# Mutating a minibinder against a sigma-70 region 2 protein

The target is an RNA polymerase sigma-70 region 2 domain-containing protein from Chloroflexota.

Target sequence: MTEKPERKGGQPYSPEEILSFDRIRRAMTSRVLDRIEELWQAKQPISVEQVNEVIASEWQRVKDAVRSSPAAREAFRKYLERTVSEQIERLMKDDKTELESLGVVEKSL

Starting binder sequence: KRHYIRMFKRQAAKYAQLYLDAKYEFYVGGSKLSEDEKEDTLQDYIFHFDIFEDLYDAFKAAQ

Predicted complex (target, then binder):
Amino acid sequence: MTEKPERKGGQPYSPEEILSFDRIRRAMTSRVLDRIEELWQAKQPISVEQVNEVIASEWQRVKDAVRSSPAAREAFRKYLERTVSEQIERLMKDDKTELESLGVVEKSL
Amino acid sequence: KRHYIRMFKRQAAKYAQLYLDAKYEFYVGGSKLSEDEKEDTLQDYIFHFDIFEDLYDAFKAAQ
């Protein structure tokens, strides 16, 4: 009936999955959301440390897959070069007022 | 839910700043790290930034 993305923890990513970085990112976010829901149902708070542990585990799998496939390495590098600079600069410019109101960054002079 | 929205945005901003600071140090500040070490560091910060941005967007949309 409904097909949902499923990615069991501990399995390495295939080169095909690495070439589709969006699929890996969505699977990672889904795993973090599932963990958050589990903790909510157990009436436990979510810590930054718990989220970072999930991210670090998934990042290691991506690094292993990227290093094992020249095509995946090139695709991942191109994705990072184009996407990250634009997203980071947009965050620091367009969201600055929100970040200052949350106390994340100091106001500039 | 608003608490988690703030937490995710703070983490994304943290990693965005780490990336910008590292990029400045690597390509302006005269770092002695190898190119592989520089790339690993920048990719680590980028990956965390991307995931926290995704989490922020998901919680914001569900609000």
């Amino acid at each position: 009936m409904t097909e949902k993305p499923e990615r069991k923890g501990g399995q390495p990513y295939s080169p095909e999955e690495i070439l589709s970085f969006d699929r890996i990112r969505r699977a990672m976010t889904s795993r973090v959301l599932d963990r958050i829901e589990e903790l909510w149902q157990a009436k436990q708070p979510i810590s930054v440390e718990q989220v970072n542990e999930v991210i670090a585990s998934e990042w290691q799998r991506v690094k292993d897959a990227v290093r094992s496939s020249p095509a995946a390495r090139e695709a991942f590098r191109k994705y990072l070069e184009r996407t990250v600079s634009e997203q980071i600069e947009r965050l620091m410019k367009d969201d600055k007022t929100e970040l200052e109101s949350l106390g994340v960054v100091e106001k500039s002079l | 839910k608003r608490h988690y929205i703030r937490m995710f945005k703070r983490q994304a901003a943290k990693y965005a700043q780490l990336y910008l600071d590292a990029k400045y140090e690597f390509y302006v500040g005269g770092s002695k790290l190898s190119e592989d070490e520089k790339e690993d560091t920048l990719q680590d910060y980028i990956f965390h930034f991307d995931i926290f941005e995704d989490l922020y967007d998901a919680f914001k949309a569900a609000q």

All structures and effects on binding described here are computed predictions, not experimental measurements.

## Asp50→Leu

What happens to predicted binding in the Asp50→Leu design?

Prediction: It goes up. On the binder's second helix, Asp50 only grazes target Arg25, Tyr79 and Gln87, whereas leucine rests against Arg25 and Thr83. Despite the nearby arginine, this site seems to prefer nonpolar bulk to a negative charge. Leu50 is carried forward.

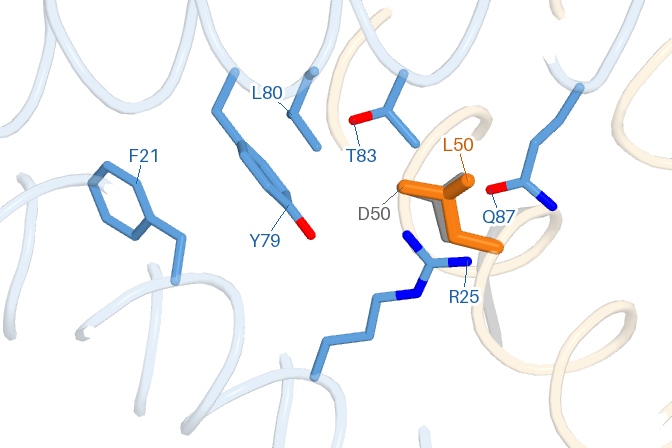
Asp50→Leu, with the old side chain gray, the new one orange, and target residues including Arg25 and Thr83 blue. In every panel, a dashed line is a polar contact in that particular model; some don't hold up in repeat predictions, and the text doesn't count them.

## Asp57→Trp

Would Asp57→Trp be expected to bind less well than the best design so far?

Prediction: No, about as well. Neither residue makes a lasting target contact from this second-helix position, so the large ring apparently finds nothing to cover. Asp57 stays.

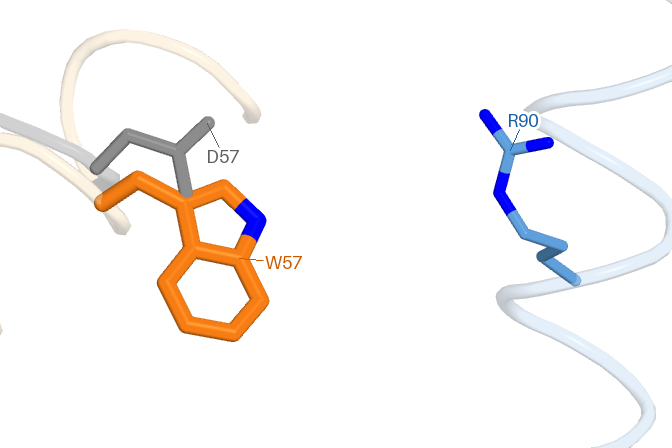
Asp57→Trp, shown with target Arg90.

## Leu20→Val

In which direction does the modelled affinity move with Leu20→Val?

Prediction: It stays roughly level. Leu20, on the binder's first helix, lies against target Ile88, while the shorter valine just brushes Ile88 and Met92. That packing appears to contribute little. Leu20 is retained.

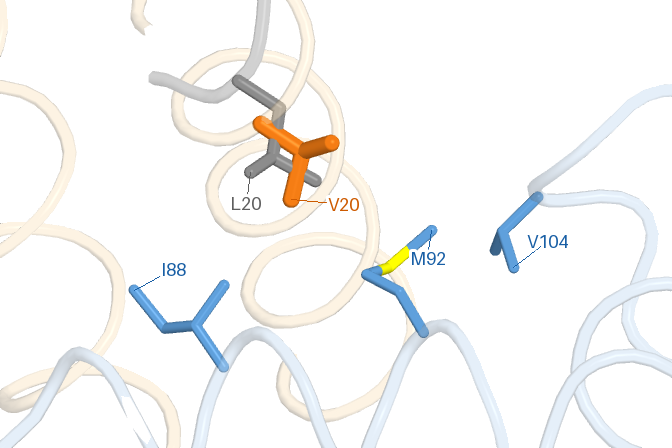
Leu20→Val, with target Ile88, Met92 and Val104.

## Phe49→Lys

True or false: compared with the best design so far, Phe49→Lys changes predicted binding very little.

Prediction: False; binding deteriorates sharply. Phe49, on the binder's second helix, sits against target Gln87 and Ile88. The lysine design cannot be placed reliably on the target, so its contacts are unknown. Trading an aromatic ring for a charge probably removes a hydrophobic anchor. Phe49 stays.

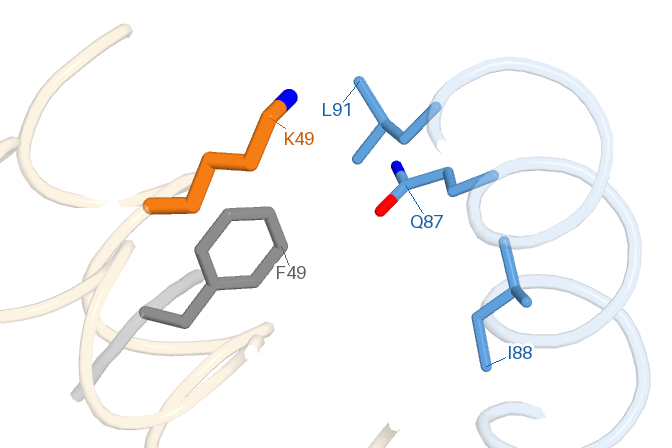
Phe49→Lys, with target Gln87, Ile88 and Leu91.

## Tyr24→Glu

What does Tyr24→Glu do to computed binding?

Prediction: It likely stays put. Neither tyrosine nor glutamate steadily engages the target from this first-helix position, which may be why such different chemistry is tolerated. The mutation is not kept.

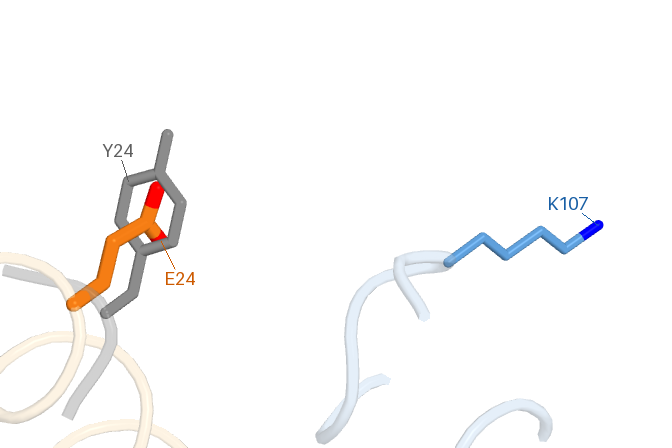
Tyr24→Glu, shown with target Lys107.

## Lys9→Glu

Is the Lys9→Glu design expected to bind more weakly than the best so far?

Prediction: No, about equally. Lys9, on the binder's first helix, leans on target Leu91, and glutamate has no consistent partner. Neither that contact nor the positive charge seems essential. Lys9 remains.

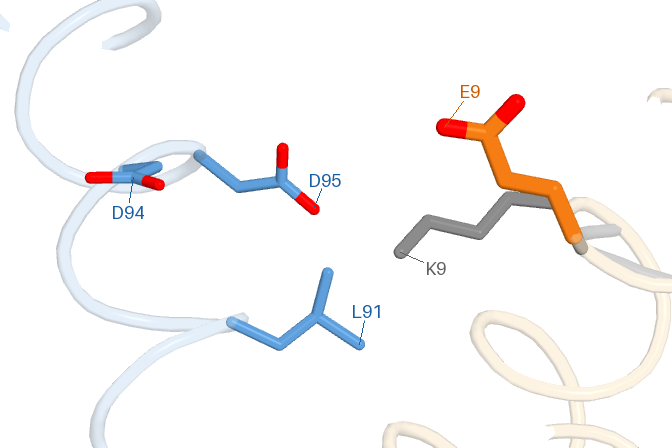
Lys9→Glu, with target Leu91, Asp94 and Asp95.

## Leu50→Trp

Which way does predicted affinity move with Leu50→Trp?

Prediction: Hardly at all. Both side chains meet target Arg25, but tryptophan exchanges Thr83 for Tyr79 and Leu80. Binder Gln43 also loses its contact with target Phe76. The site seems to accept either hydrophobic residue, with no net reward for extra size. Leu50 stays.

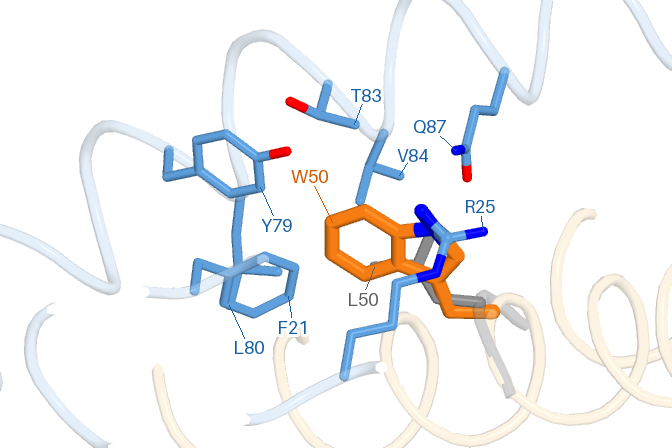
Leu50→Trp, with target residues including Arg25, Tyr79, Leu80 and Thr83.

## Ile46→Gln/Phe47→Ile

True or false: Ile46→Gln/Phe47→Ile leaves modelled binding close to that of the best design so far.

Prediction: False; binding improves greatly. On the binder's second helix, Gln46 covers target Leu80 and Val84, as isoleucine does. Binder Phe47 touches target Met28, Trp59 and Phe76, while Ile47 touches Trp59 and Leu80.

Nearby, binder Leu50 and Ile51 pick up target Val84 and Thr29, respectively. Binder Gln43 loses target Phe76, and binder Asp44 loses its hydrogen bond and packing with target Trp59. A smaller residue at 47 may let the helix settle more snugly, but neither mutation can be credited alone. Both are carried forward.

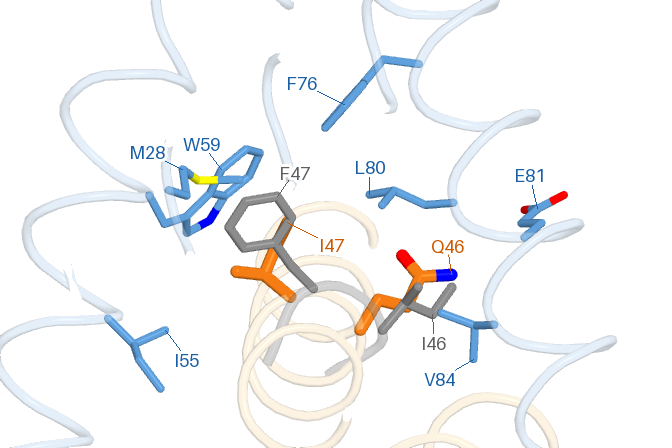
Ile46→Gln/Phe47→Ile, with target residues including Met28, Trp59, Phe76, Leu80 and Val84.

## Arg10→Asn

What happens to predicted binding with Arg10→Asn?

Prediction: It likely holds steady. Arg10, on the binder's first helix, skims target Leu102 and Val104, and asparagine skims only Leu102, suggesting a peripheral position. Binder Gln17 gains target Val104 and binder Phe49 gains target Leu91, without evident benefit. Arg10 stays.

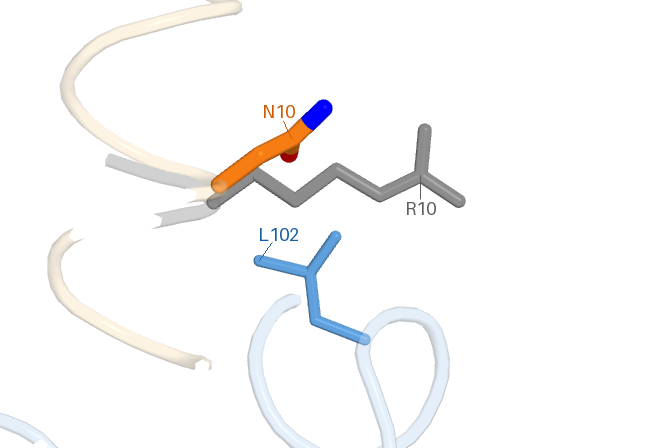
Arg10→Asn, shown with target Leu102.

## Arg10→Lys

Would Arg10→Lys be expected to bind less well than the best design so far?

Prediction: No, about as well. Lysine keeps the positive charge and a glancing contact with target Leu102. Elsewhere, binder Gln11 and His48 reach target Asn52, and binder Glu39 forms a salt bridge with target Arg67, yet these additions bring no clear gain. Arg10 is retained.

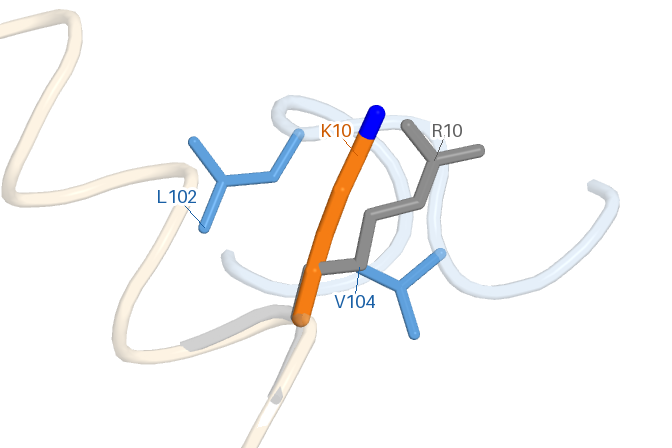
Arg10→Lys, with target Leu102 and Val104.

## Lys1→Arg/Leu55→Lys

In which direction does computed affinity move with Lys1→Arg/Leu55→Lys?

Prediction: Steeply downward. Residue 1, at the binder's N-terminal tip, has no stable target contact in either form. On the second helix, Lys55 meets the same target residues as leucine: Val32, Leu33 and Ile36. Burying a charge against this hydrophobic patch is the likely cost, although the paired mutations leave that unproven. Neither is kept.

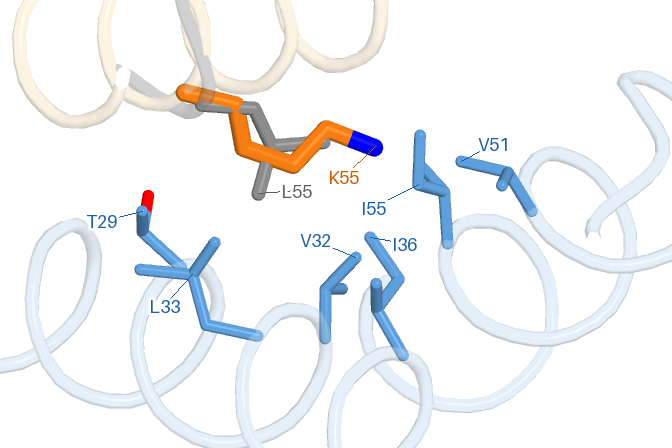
Leu55→Lys, with target residues including Val32, Leu33 and Ile36.

## Ile47→Met

True or false: compared with the best design so far, Ile47→Met changes predicted binding very little.

Prediction: True. Methionine keeps target Trp59 and Leu80 and adds Met28. Among other shifts, binder His48 gains target Ala56, while binder Ile51 loses target Thr29. A flexible hydrophobic chain seems to serve as well as a branched one here. Ile47 stays.

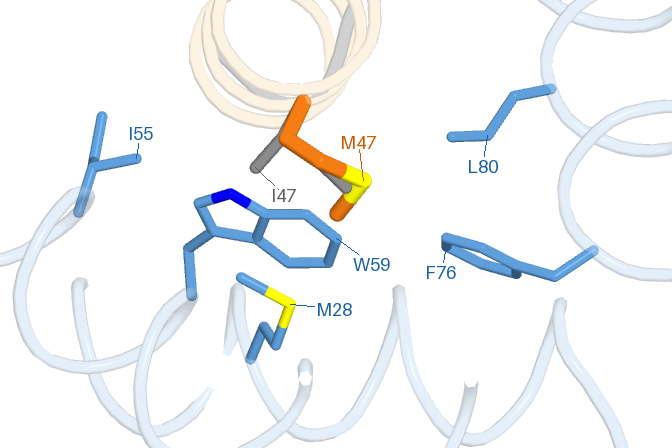
Ile47→Met, with target residues including Met28, Trp59 and Leu80.

## Leu55→Arg

What happens to modelled binding in the Leu55→Arg design?

Prediction: It goes down. Leucine spans target Val32, Leu33 and Ile36, but arginine holds only Leu33. New contacts elsewhere, such as binder Ile47 with target Met28, do not make up the loss. This single mutation supports the inference that the patch disfavors a charged partner. Leu55 remains.

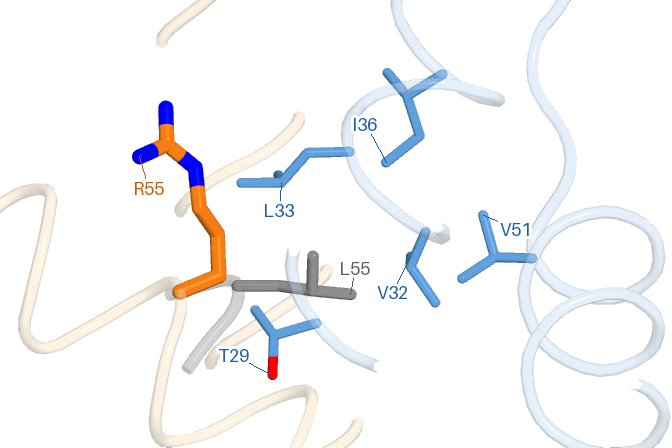
Leu55→Arg, with target residues including Val32, Leu33 and Ile36.

## Lys9→Val

Is Lys9→Val expected to weaken binding relative to the best design so far?

Prediction: No, binding is much the same. In that design, binder Lys9 touches target Leu91 and forms a salt bridge with target Asp95. Valine instead contacts target Leu99. As with glutamate, the exchange suggests an undemanding position. Lys9 stays.

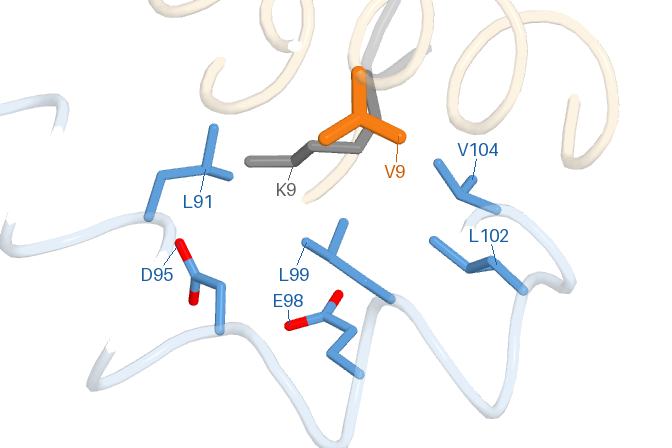
Lys9→Val, with target residues including Leu91, Asp95 and Leu99.

## Asp40→Gln/His48→Thr

Which way does predicted affinity move with Asp40→Gln/His48→Thr?

Prediction: It stays about level. On the binder's second helix, residue 40 trades a salt bridge with target Arg67 for a hydrogen bond to target Lys63. Binder His48 rests on target Ile55, which the smaller threonine scarcely reaches. Binder Asp36 takes over the pairing with Arg67, perhaps compensating. Neither mutation is kept.

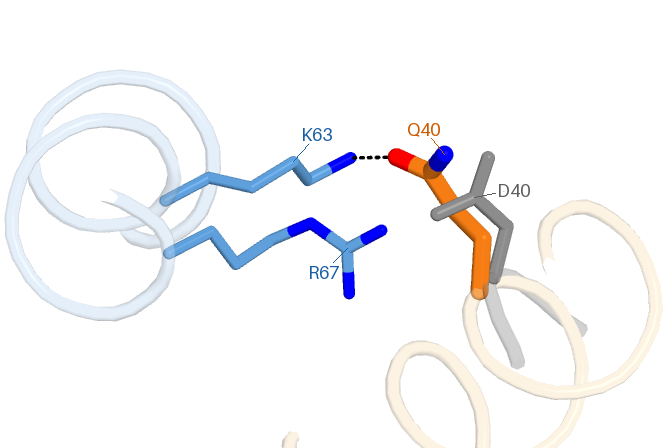
Asp40→Gln, with target Lys63 and Arg67.

## Glu53→Val

True or false: compared with the best design so far, Glu53→Val changes computed binding very little.

Prediction: False; binding improves. Glu53, on the binder's second helix, only brushes target Gln87 and Leu91, whereas valine settles against Gln87. Binder His48 gains target Asn52, binder Phe49 gains target Leu91, and binder Asp57 forms a salt bridge with target Arg90. Binder Tyr19 and Ile47 lose target Ile88 and Leu80, respectively. A compact nonpolar side chain plausibly fits better than a charge beside the Phe49 anchor. Val53 is kept.

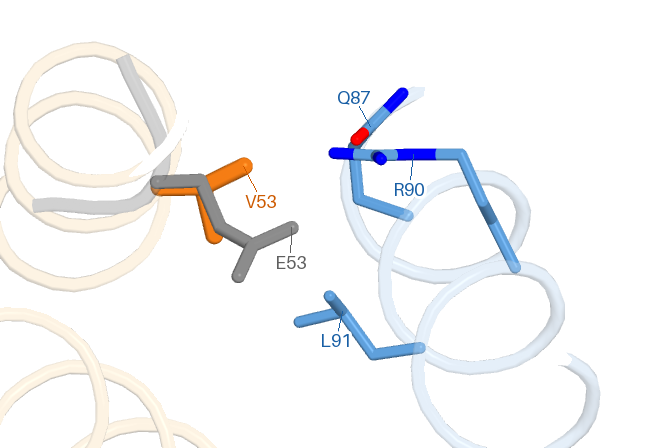
Glu53→Val, with target Gln87, Arg90 and Leu91.

## Ile46→Gln/Phe47→Ile/Asp50→Leu/Glu53→Val

The best design overall carries these four mutations. It is predicted to bind far better than the start, and its interface is modelled with confidence.

Final sequence: KRHYIRMFKRQAAKYAQLYLDAKYEFYVGGSKLSEDEKEDTLQDYQIHFLIFVDLYDAFKAAQ

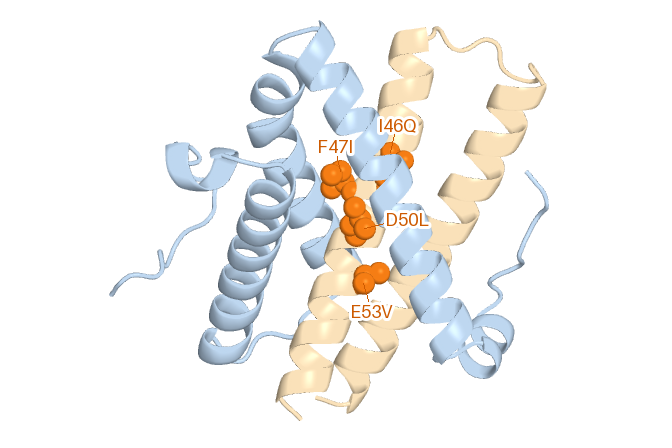
The whole final complex, with the target pale blue, the binder pale orange, and side chains that differ from the start as orange spheres.

## What this target wants from a binder

The predictions favor a largely nonpolar face on the binder's second helix. Its apparent anchors are Phe49, against target Val84, Gln87, Ile88 and Leu91, and Leu55, against target Val32, Leu33 and Ile36. Binder position 50 does well with leucine or tryptophan beside target Arg25, and position 53 with valine beside target Gln87. Binder Gln46 and Ile47 are favored as a pair, with methionine a comparable choice at 47 against target Trp59.

The changes tried at binder positions 9, 10, 20, 24 and 57, and at 40 and 48 together, make little predicted difference. The predictions argue against positive charges at 49 and 55, and against keeping the acidic residues at 50 and 53.